# Shaping a minibinder against 3-isopropylmalate dehydratase

The target was 3-isopropylmalate dehydratase from Pseudomonadota, possibly a single domain of it: MILEAKDIAPQVTWGTNPGQVIGIDDVIPNPEDMADPVTRASAEKALAYIGLEAHTDMKDVPVDQVFIGSCTNARIEDLRAAAAVMKGRKKADNVKRILVVPGSGLVKEQAEKEGLDKIFIEAGAEWRNPGCSMCLGMNDDRLGEWERCASTSNRNFEGRQGRNGRTHLVSPAMAAAAAVFGKFMDIRKVSLNA

The starting design was a helical minibinder of 94 residues: SFVEYLEYQLELLENKDDMDMQELIDRMEFMSMQMEELEKQVNKMKDPRKAKRLMRRLKRIMRKAKRASKNDKAKLRRYLKRAVRVKIKIAKLL

Predicted complex (target, then binder):
């Protein structure tokens, strides 16, 4: 039996590797319930770093910054998905910054032709030029210490976005929802204003 | 700064002996992307000669890291630390 894509819950990472992930309807697992001692120890360290406890519902977790971009999640369809969520909405008060970085100059041009840039800017996002410096930690756009980011990047290891920065990997739509609602959301429950 | 970011990454690699193979591979892949972007910045330098020599050294280290990533966690970790040290040298020239 093959499950349809609509039947798969949106995913959010709770730890420091991409496999430390749950569906948005799940709670953070308790490391004590993990059979493998290596996996258990990894989960304990990850939760200490990420500053969350077992059994936390991710929908209760606020974010400080949102990053929509990267080599893998900044194609035109990714930006369309994010814009559909953000259209007609504004950055949540507790979100310090939303960065939107198209994957290439060609993607940037197409997004601007479709008016996606205006949707992001009107919602309160920074519409940036393409480039990997932000997603690679190479410029001053790193997270502040202990800040929490909903990020469309593909890596969340400790220190990825700067000293003690807390990276949560989510889809572009989920990142956009976090930007406007200020916390992780089940994107399936968000009305689209596209 | 980028130098401070790299020094922190090196600190993590030096002090966390218990990184598993998947984390080291994730870091290696991330560092390969950094290397490509760093090369673009080096190519824009007014006098890039020293930085380009360091870039060639960095590329050799990352190839060795990729080979080690197949089955040798300890060697992969050592190559990644060495790669970060070379990146710091390049970053200080920019």
């Amino acid at each position: 039996m093959i499950l349809e894509a609509k039947d798969i819950a949106p995913q959010v990472t709770w730890g420091t590797n991409p496999g430390q992930v749950i569906g948005i309807d799940d709670v953070i697992p308790n490391p004590e319930d993990m059979a493998d001692p290596v996996t258990r120890a990894s989960a304990e360290k990850a939760l200490a770093y990420i500053g969350l406890e077992a059994h936390t519902d991710m929908k209760d977790v606020p974010v400080d910054q949102v990053f929509i971009g990267s080599c893998t999640n900044a194609r035109i369809e990714d930006l369309r998905a994010a814009a559909a969520v953000m259209k007609g909405r504004k950055k949540a008060d507790n979100v310090k910054r939303i960065l939107v970085v198209p994957g290439s100059g060609l993607v940037k041009e197409q997004a601007e032709k479709e008016g996606l840039d205006k949707i992001f800017i009107e919602a309160g996002a920074e519409w940036r030029n393409p480039g990997c410096s932000m997603c690679l930690g190479m410029n001053d756009d790193r997270l502040g210490e202990w800040e929490r980011c909903a990020s469309t990047s593909n890596r969340n290891f400790e220190g990825r976005q700067g000293r003690n920065g807390r990276t949560h990997l989510v889809s572009p739509a989920m990142a956009a929802a976090a930007a406007v609602f200020g916390k992780f959301m089940d994107i399936r429950k968000v009305s689209l204003n596209a | 700064s980028f130098v401070e970011y790299l020094e922190y990454q090196l600190e993590l690699l030096e002090n966390k002996d218990d990184m598993d193979m998947q984390e080291l591979i994730d870091r290696m892949e991330f560092m390969s992307m950094q290397m490509e972007e760093l090369e673009k910045q080096v190519n824009k330098m007014k006098d890039p000669r020293k930085a380009k020599r360091l870039m060639r050294r960095l590329k050799r280290i990352m190839r060795k890291a990729k080979r080690a990533s197949k089955n040798d966690k300890a060697k992969l970790r050592r190559y990644l630390k060495r790669a970060v040290r070379v990146k710091i040298k390049i970053a200080k020239l920019l």

The site lay largely on target loops. Leu136, Met138 and Phe157 offered nonpolar surface, Gly137, Gly159 and Gly162 left backbone accessible, and Arg142, Arg155, Glu158, Arg160 and Arg163 supplied charge. The binder faced them with its first two helices.

All structures and binding changes here were computed, not measured. Each round modified the running best, initially the starting design, and was judged against it. Residues numbered above 100 belong to the target.

## Round 1: Y8R, E11D, Q34N

Following these substitutions, predicted affinity decreased. In helix 1, Tyr8 had rested against target Gly159, Gly162 and Arg163. Arg8 paired with Glu158 and hydrogen-bonded to Asn164, but left the glycines and brought positive charge near Arg163. The shorter Asp11 lost its salt bridge to Arg163, and Asn34 in helix 2 no longer reached Met138. The new polar contacts apparently could not compensate.

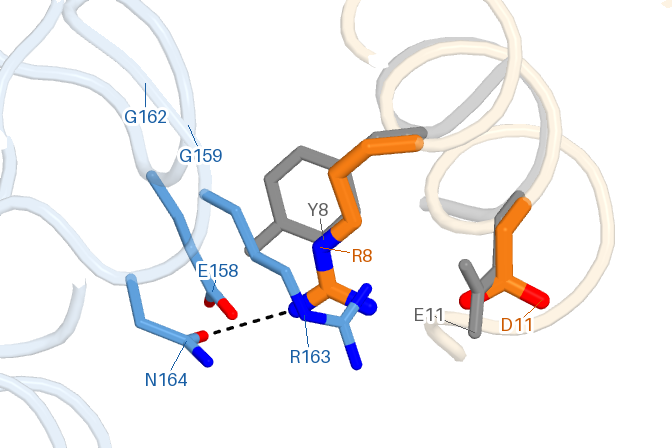
Y8R and E11D near target Glu158, Gly159 and Arg163, with old side chains gray, new ones orange and target residues blue. Only one of the repeated predictions is pictured each time, with dashes for its possible hydrogen bonds; the text follows the consensus of the predictions, so the two can differ.

## Round 2: Y8A, L12A, R27Q, F30Y

This combination severely compromised predicted affinity. Ala8 left the target glycines, and Ala12 only grazed Glu158. In helix 2, Gln27 stayed against Phe157 but lacked the hydrogen bond Arg27 had made to the Glu158 backbone. Tyr30 added backbone hydrogen bonds to Cys135 and Leu136, probably too little to offset the trimmed side chains.

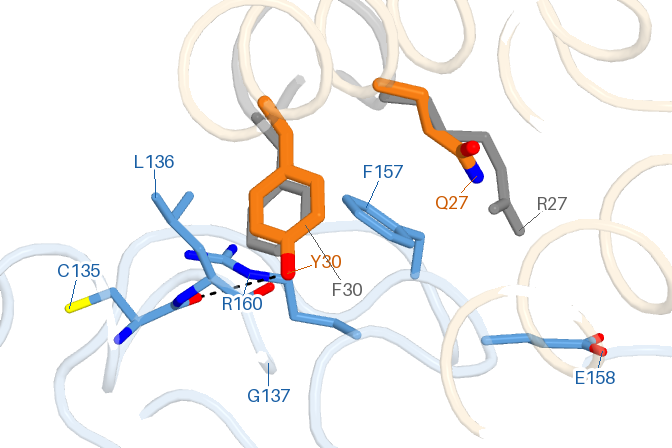
F30Y and R27Q near target Cys135, Leu136, Phe157 and Glu158.

## Round 3: F2W, Y8W, R27Y

On this prediction, the three substitutions made binding much weaker. Trp2 and Tyr27 kept their predecessors' contacts, but Trp8 lost target Gly162. Nearby, binder Gln9 lost its hydrogen bond to Gly159, and Glu11 its salt bridge to Arg163. The larger rings may have disturbed how helix 1 sat against the loop.

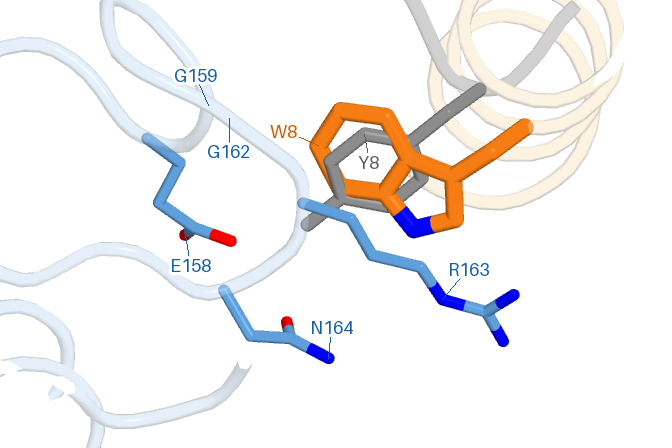
Y8W beside target Gly159, Gly162 and Arg163.

## Round 4: Y5D, E11D, L12M

With these substitutions, the modelled complex was less stable. Tyr5 in helix 1 had covered target Gly137, Arg142 and Gly162, while Asp5 touched only Arg142, without a salt bridge. Binder Tyr8 also lost its glycine contacts, suggesting that the neighboring rings supported each other. Asp11 again fell short of Arg163, while Met12 preserved the Glu158 contact.

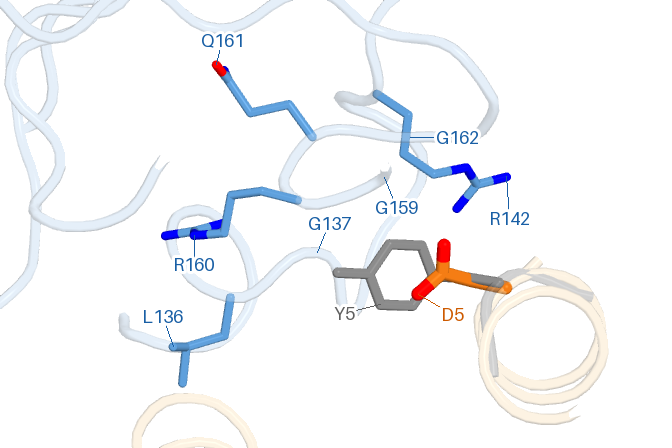
Y5D among target Gly137, Arg142 and Gly162.

## Round 5: Y8Q, Q9T, E11T

These substitutions seemed to hurt predicted binding badly. Gln8 merely brushed target Glu158, and neither threonine made a lasting contact. Helix 1 thus lost a ring, the Gly159 hydrogen bond and the Arg163 salt bridge together, which probably loosened its hold on the loop.

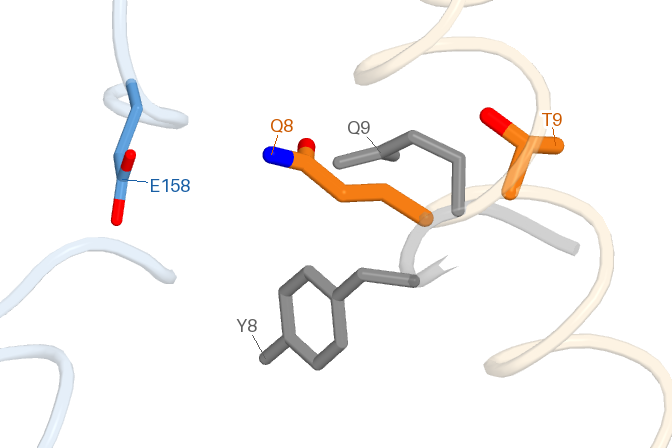
Y8Q and Q9T near target Glu158, with the old binder laid onto the new pose.

## Round 6: Y5F, R27L, E29V, F30Y

After these four substitutions, computed affinity fell. Phe5 retained the packing of Tyr5 but lost its hydrogen bond to the target's Arg160 backbone. Leu27 could not hydrogen-bond to Glu158, and Val29 removed a salt bridge to Arg155. Tyr30 gained backbone hydrogen bonds to Leu136 and Arg160, which apparently did not repay the losses.

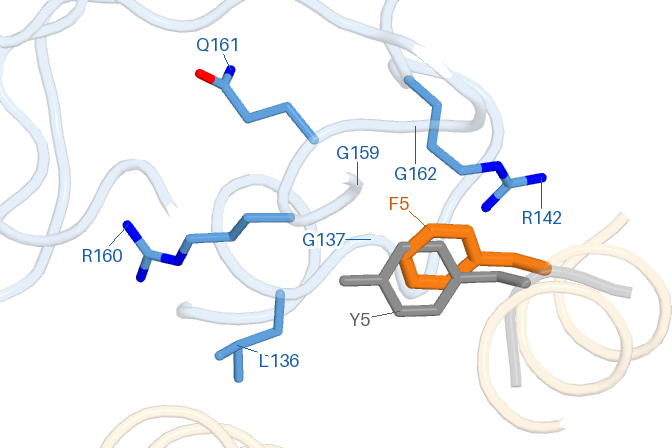
Y5F among target Gly137, Arg142, Arg160 and Gly162.

## Round 7: E11Q, R27V, Q34L, Q41W

This set compromised predicted affinity. Gln11 replaced the salt bridge to target Arg163 with a hydrogen bond, and Val27 lost the bond to the Glu158 backbone. Gln34 had both touched Leu136 and hydrogen-bonded to its backbone, whereas Leu34 met only Met138. Trp41 found no steady partner. Added nonpolar surface seemed a poor trade for well-placed polar groups.

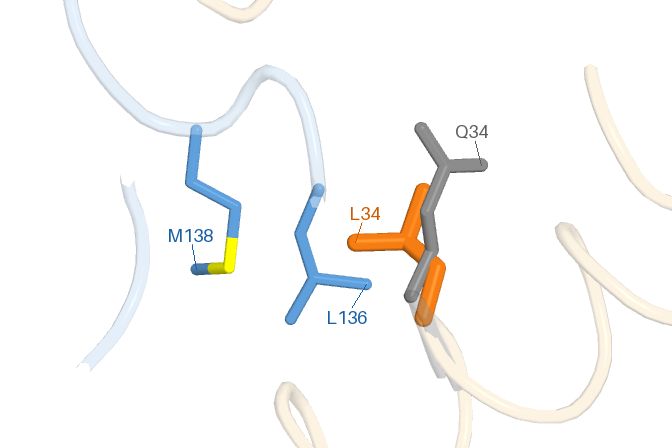
Q34L beside target Leu136 and Met138.

## Round 8: Y5F, D26A, K73E

By this prediction, these substitutions made binding stronger, and the variant became the running best. Phe5 again covered target Gly137, Arg142 and Gly162 without the tyrosine's hydrogen bond. In helix 2, Ala26 surrendered a salt bridge to Arg155 but lay against both that residue and Phe157. Alanine favors helices and is easier to bury than aspartate, which may have helped. Glu73 lay outside the interface, in helix 4. No single substitution could be credited.

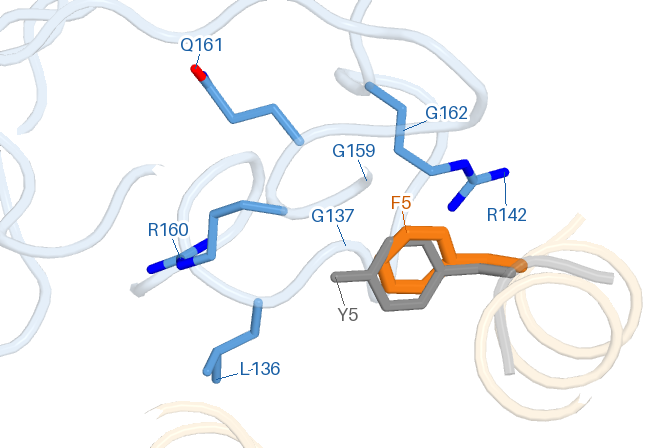
Y5F with target Gly137, Arg142, Arg160 and Gly162.

## Round 9: E11D, L12E, R27M, E29P

Following these substitutions, the predicted complex was far less stable. No reliable binding arrangement emerged, so explanations remained tentative. Glu12 may have repelled target Glu158, where leucine had rested, and Pro29 may have distorted helix 2. Asp11 and Met27 also replaced side chains that had made polar contacts.

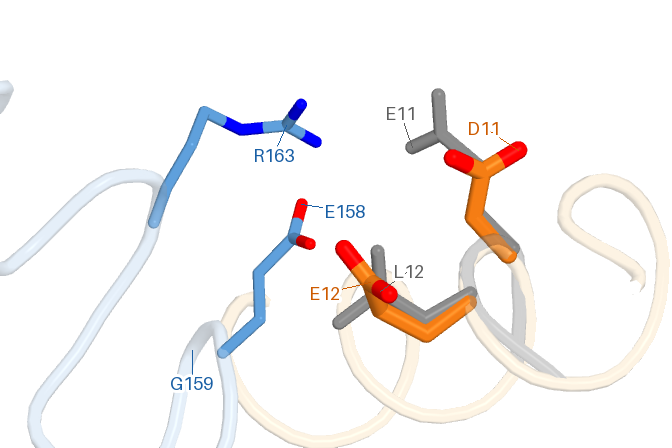
L12E and E11D near target Glu158, Gly159 and Arg163, with the variant laid onto the earlier design's pose.

## Round 10: Q9H, Q41R, K66R

These substitutions appeared roughly neutral for predicted binding and were not kept. His9 preserved the hydrogen bond to the target's Gly159 backbone and added packing there. Arg41 in helix 2 hydrogen-bonded to Ser133 and the Met138 backbone, while Arg66 in helix 3 stayed clear of the target. The extra contacts brought no evident gain.

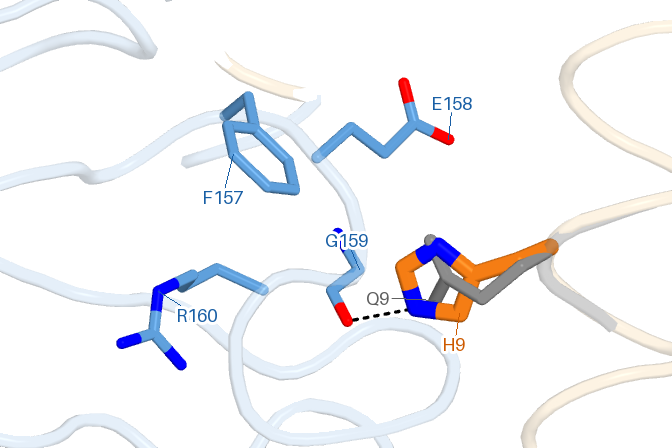
Q9H beside target Glu158, Gly159 and Arg160.

## Round 11: F5I, Q9F, E37R

With these substitutions, predicted affinity dropped sharply. The binder shifted: Ile5 left target Gly137 and Gly162 for Met138, Asn139 and Asp140, while Phe9 exchanged the Gly159 hydrogen bond for contact with Met138. Arg37 lost the contacts Glu37 had made with Leu136 and Met138. Branched isoleucine may have suited the glycine surface less well than a flat ring.

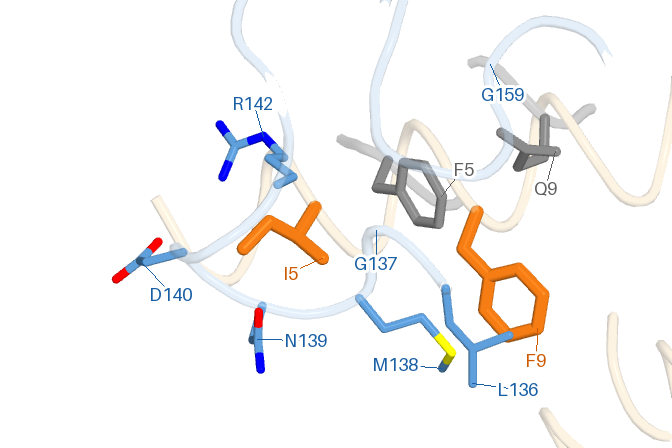
F5I and Q9F near target Gly137, Met138, Arg142 and Gly159.

## Round 12: E23N, A26H, R27Y, F30Q

This combination greatly compromised computed affinity, and the binder could not be placed with confidence. All four original side chains had touched target Phe157, and Phe30 had also reached Leu136 and Arg160. Polar Gln30 and bulkier His26 plausibly disrupted this helix 2 cluster.

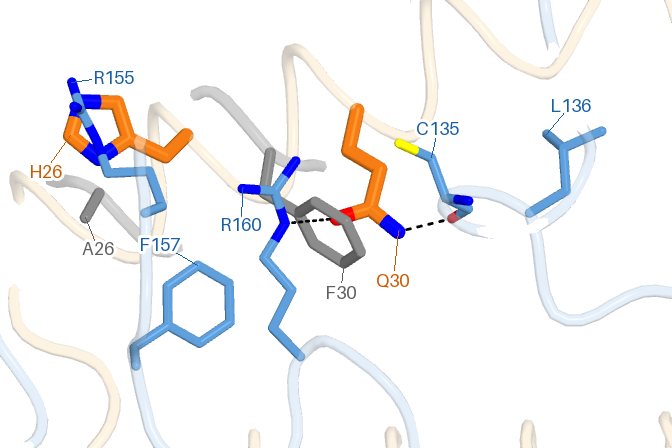
F30Q and A26H near target Leu136, Arg155, Phe157 and Arg160.

## Round 13: Q9M, R27I, F30Y, Q34L

In the model, these substitutions made binding much weaker. Met9, Ile27 and Leu34 could not reproduce the hydrogen bonds to the target backbone at Gly159, Glu158 and Leu136, respectively. Tyr30 supplied its own bond to Leu136, but binder Phe5 and Ala26 lost some packing. The backbone anchors seemed difficult to replace.

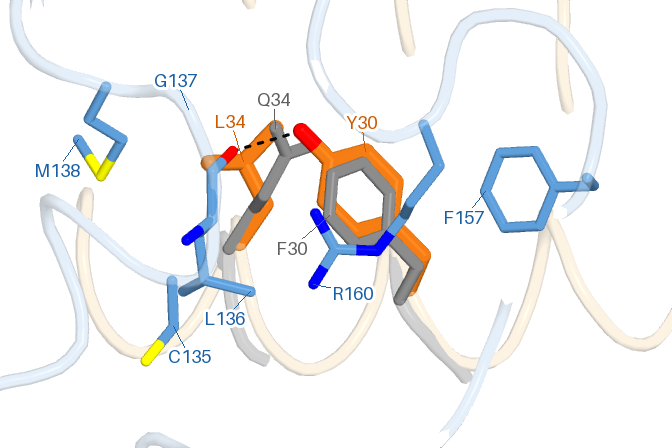
F30Y and Q34L near target Leu136, Met138 and Phe157.

## Round 14: Q9H, K81M, V84Q, L94Q

Following these substitutions, the modelled complex was more stable, and the variant became the running best. His9 again both hydrogen-bonded to target Gly159 and lay against it. Met81 and Gln84 in helix 4, and the terminal Gln94, made no steady target contact. Because Q9H had also appeared in a neutral round, the contacts did not explain the gain. The other substitutions may have acted through the binder's fold.

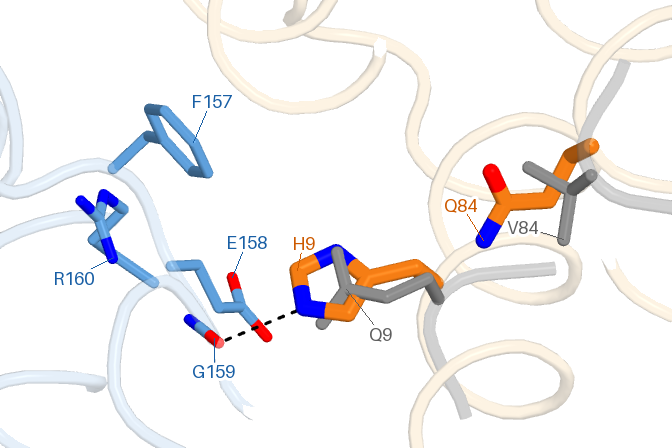
Q9H and V84Q, shown with target Phe157, Glu158, Gly159 and Arg160.

## Round 15: Q41R, K44R, K75R

These substitutions seemed to leave predicted binding about the same and were set aside. Arg41 again hydrogen-bonded to target Ser133, while Arg44 and Arg75 conserved charge away from the interface. A bond at the exposed edge may gain little over a bond to water.

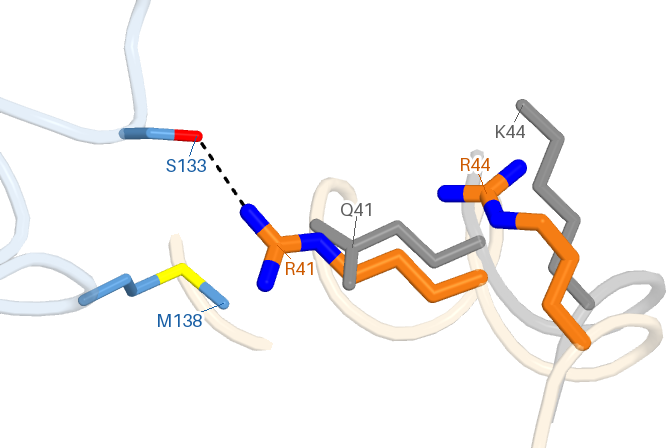
Q41R and K44R, shown with target Ser133 and Met138.

## Round 16: F5E, L12Q, E29R

After these substitutions, predicted affinity declined, and the running best stood. Glu5 formed a salt bridge with target Arg142 but uncovered Gly137 and Gly162. Gln12 traded packing against Glu158 for a hydrogen bond. Arg29 placed positive charge beside Arg155, and binder Arg27 lost its backbone bond to Glu158. Lost packing and repulsion probably outweighed the new polar contacts.

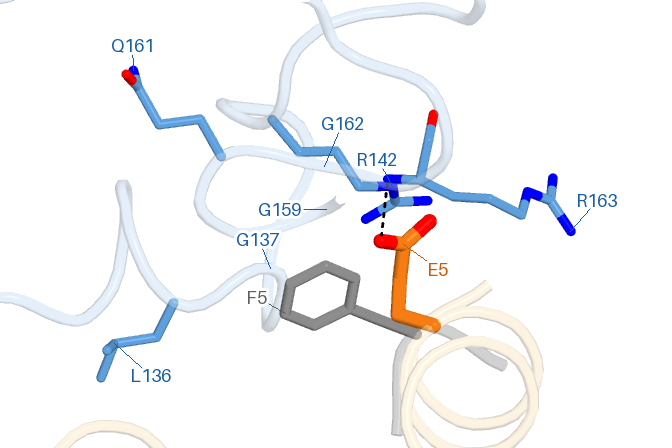
F5E among target Gly137, Arg142, Gly162 and Arg163.

## The resulting design

The best design came from round 14 and carried Y5F, Q9H, D26A, K73E, K81M, V84Q and L94Q. Its interface was modelled with confidence, and its predicted binding was far better than that of the start.

Its sequence was: SFVEFLEYHLELLENKDDMDMQELIARMEFMSMQMEELEKQVNKMKDPRKAKRLMRRLKRIMRKAKRASKNDEAKLRRYLMRAQRVKIKIAKLQ

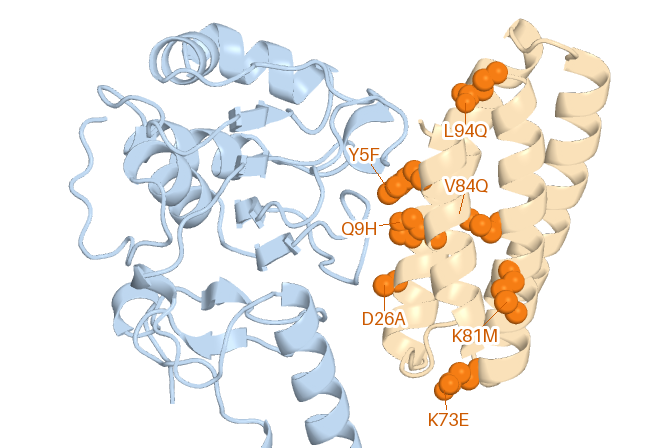
The final complex, with the target pale blue, the binder pale orange and side chains that differ from the start as orange spheres.

## What the target wants from a binder

Because substitutions came in groups, these preferences are inferences. On helix 1, the predictions favored flat rings against the target's glycine-bearing loops: phenylalanine or tyrosine at position 5, and tyrosine at 8. Position 9 suited histidine or glutamine, able to hydrogen-bond to the Gly159 backbone. Leu12 lay against Glu158, and Phe2 against Gly137 and Met138.

On helix 2, they favored Phe30 amid target Leu136, Phe157 and Arg160, with a small alanine at 26. Binder Arg27 and Gln34 combined packing with backbone hydrogen bonds, Glu29 paired with Arg155, and Glu37 rested against Leu136 and Met138.

The predictions argued against replacing the helix 1 rings with small or charged side chains, exchanging backbone-bonding residues for nonpolar ones, placing like charges beside Arg155, Glu158 or Arg163, and putting proline in helix 2. Every variant that replaced binder Glu11 or Phe30 also fared worse, although Glu11's salt bridge was absent from the final model. Extra hydrogen bonds from position 41 offered no clear predicted benefit.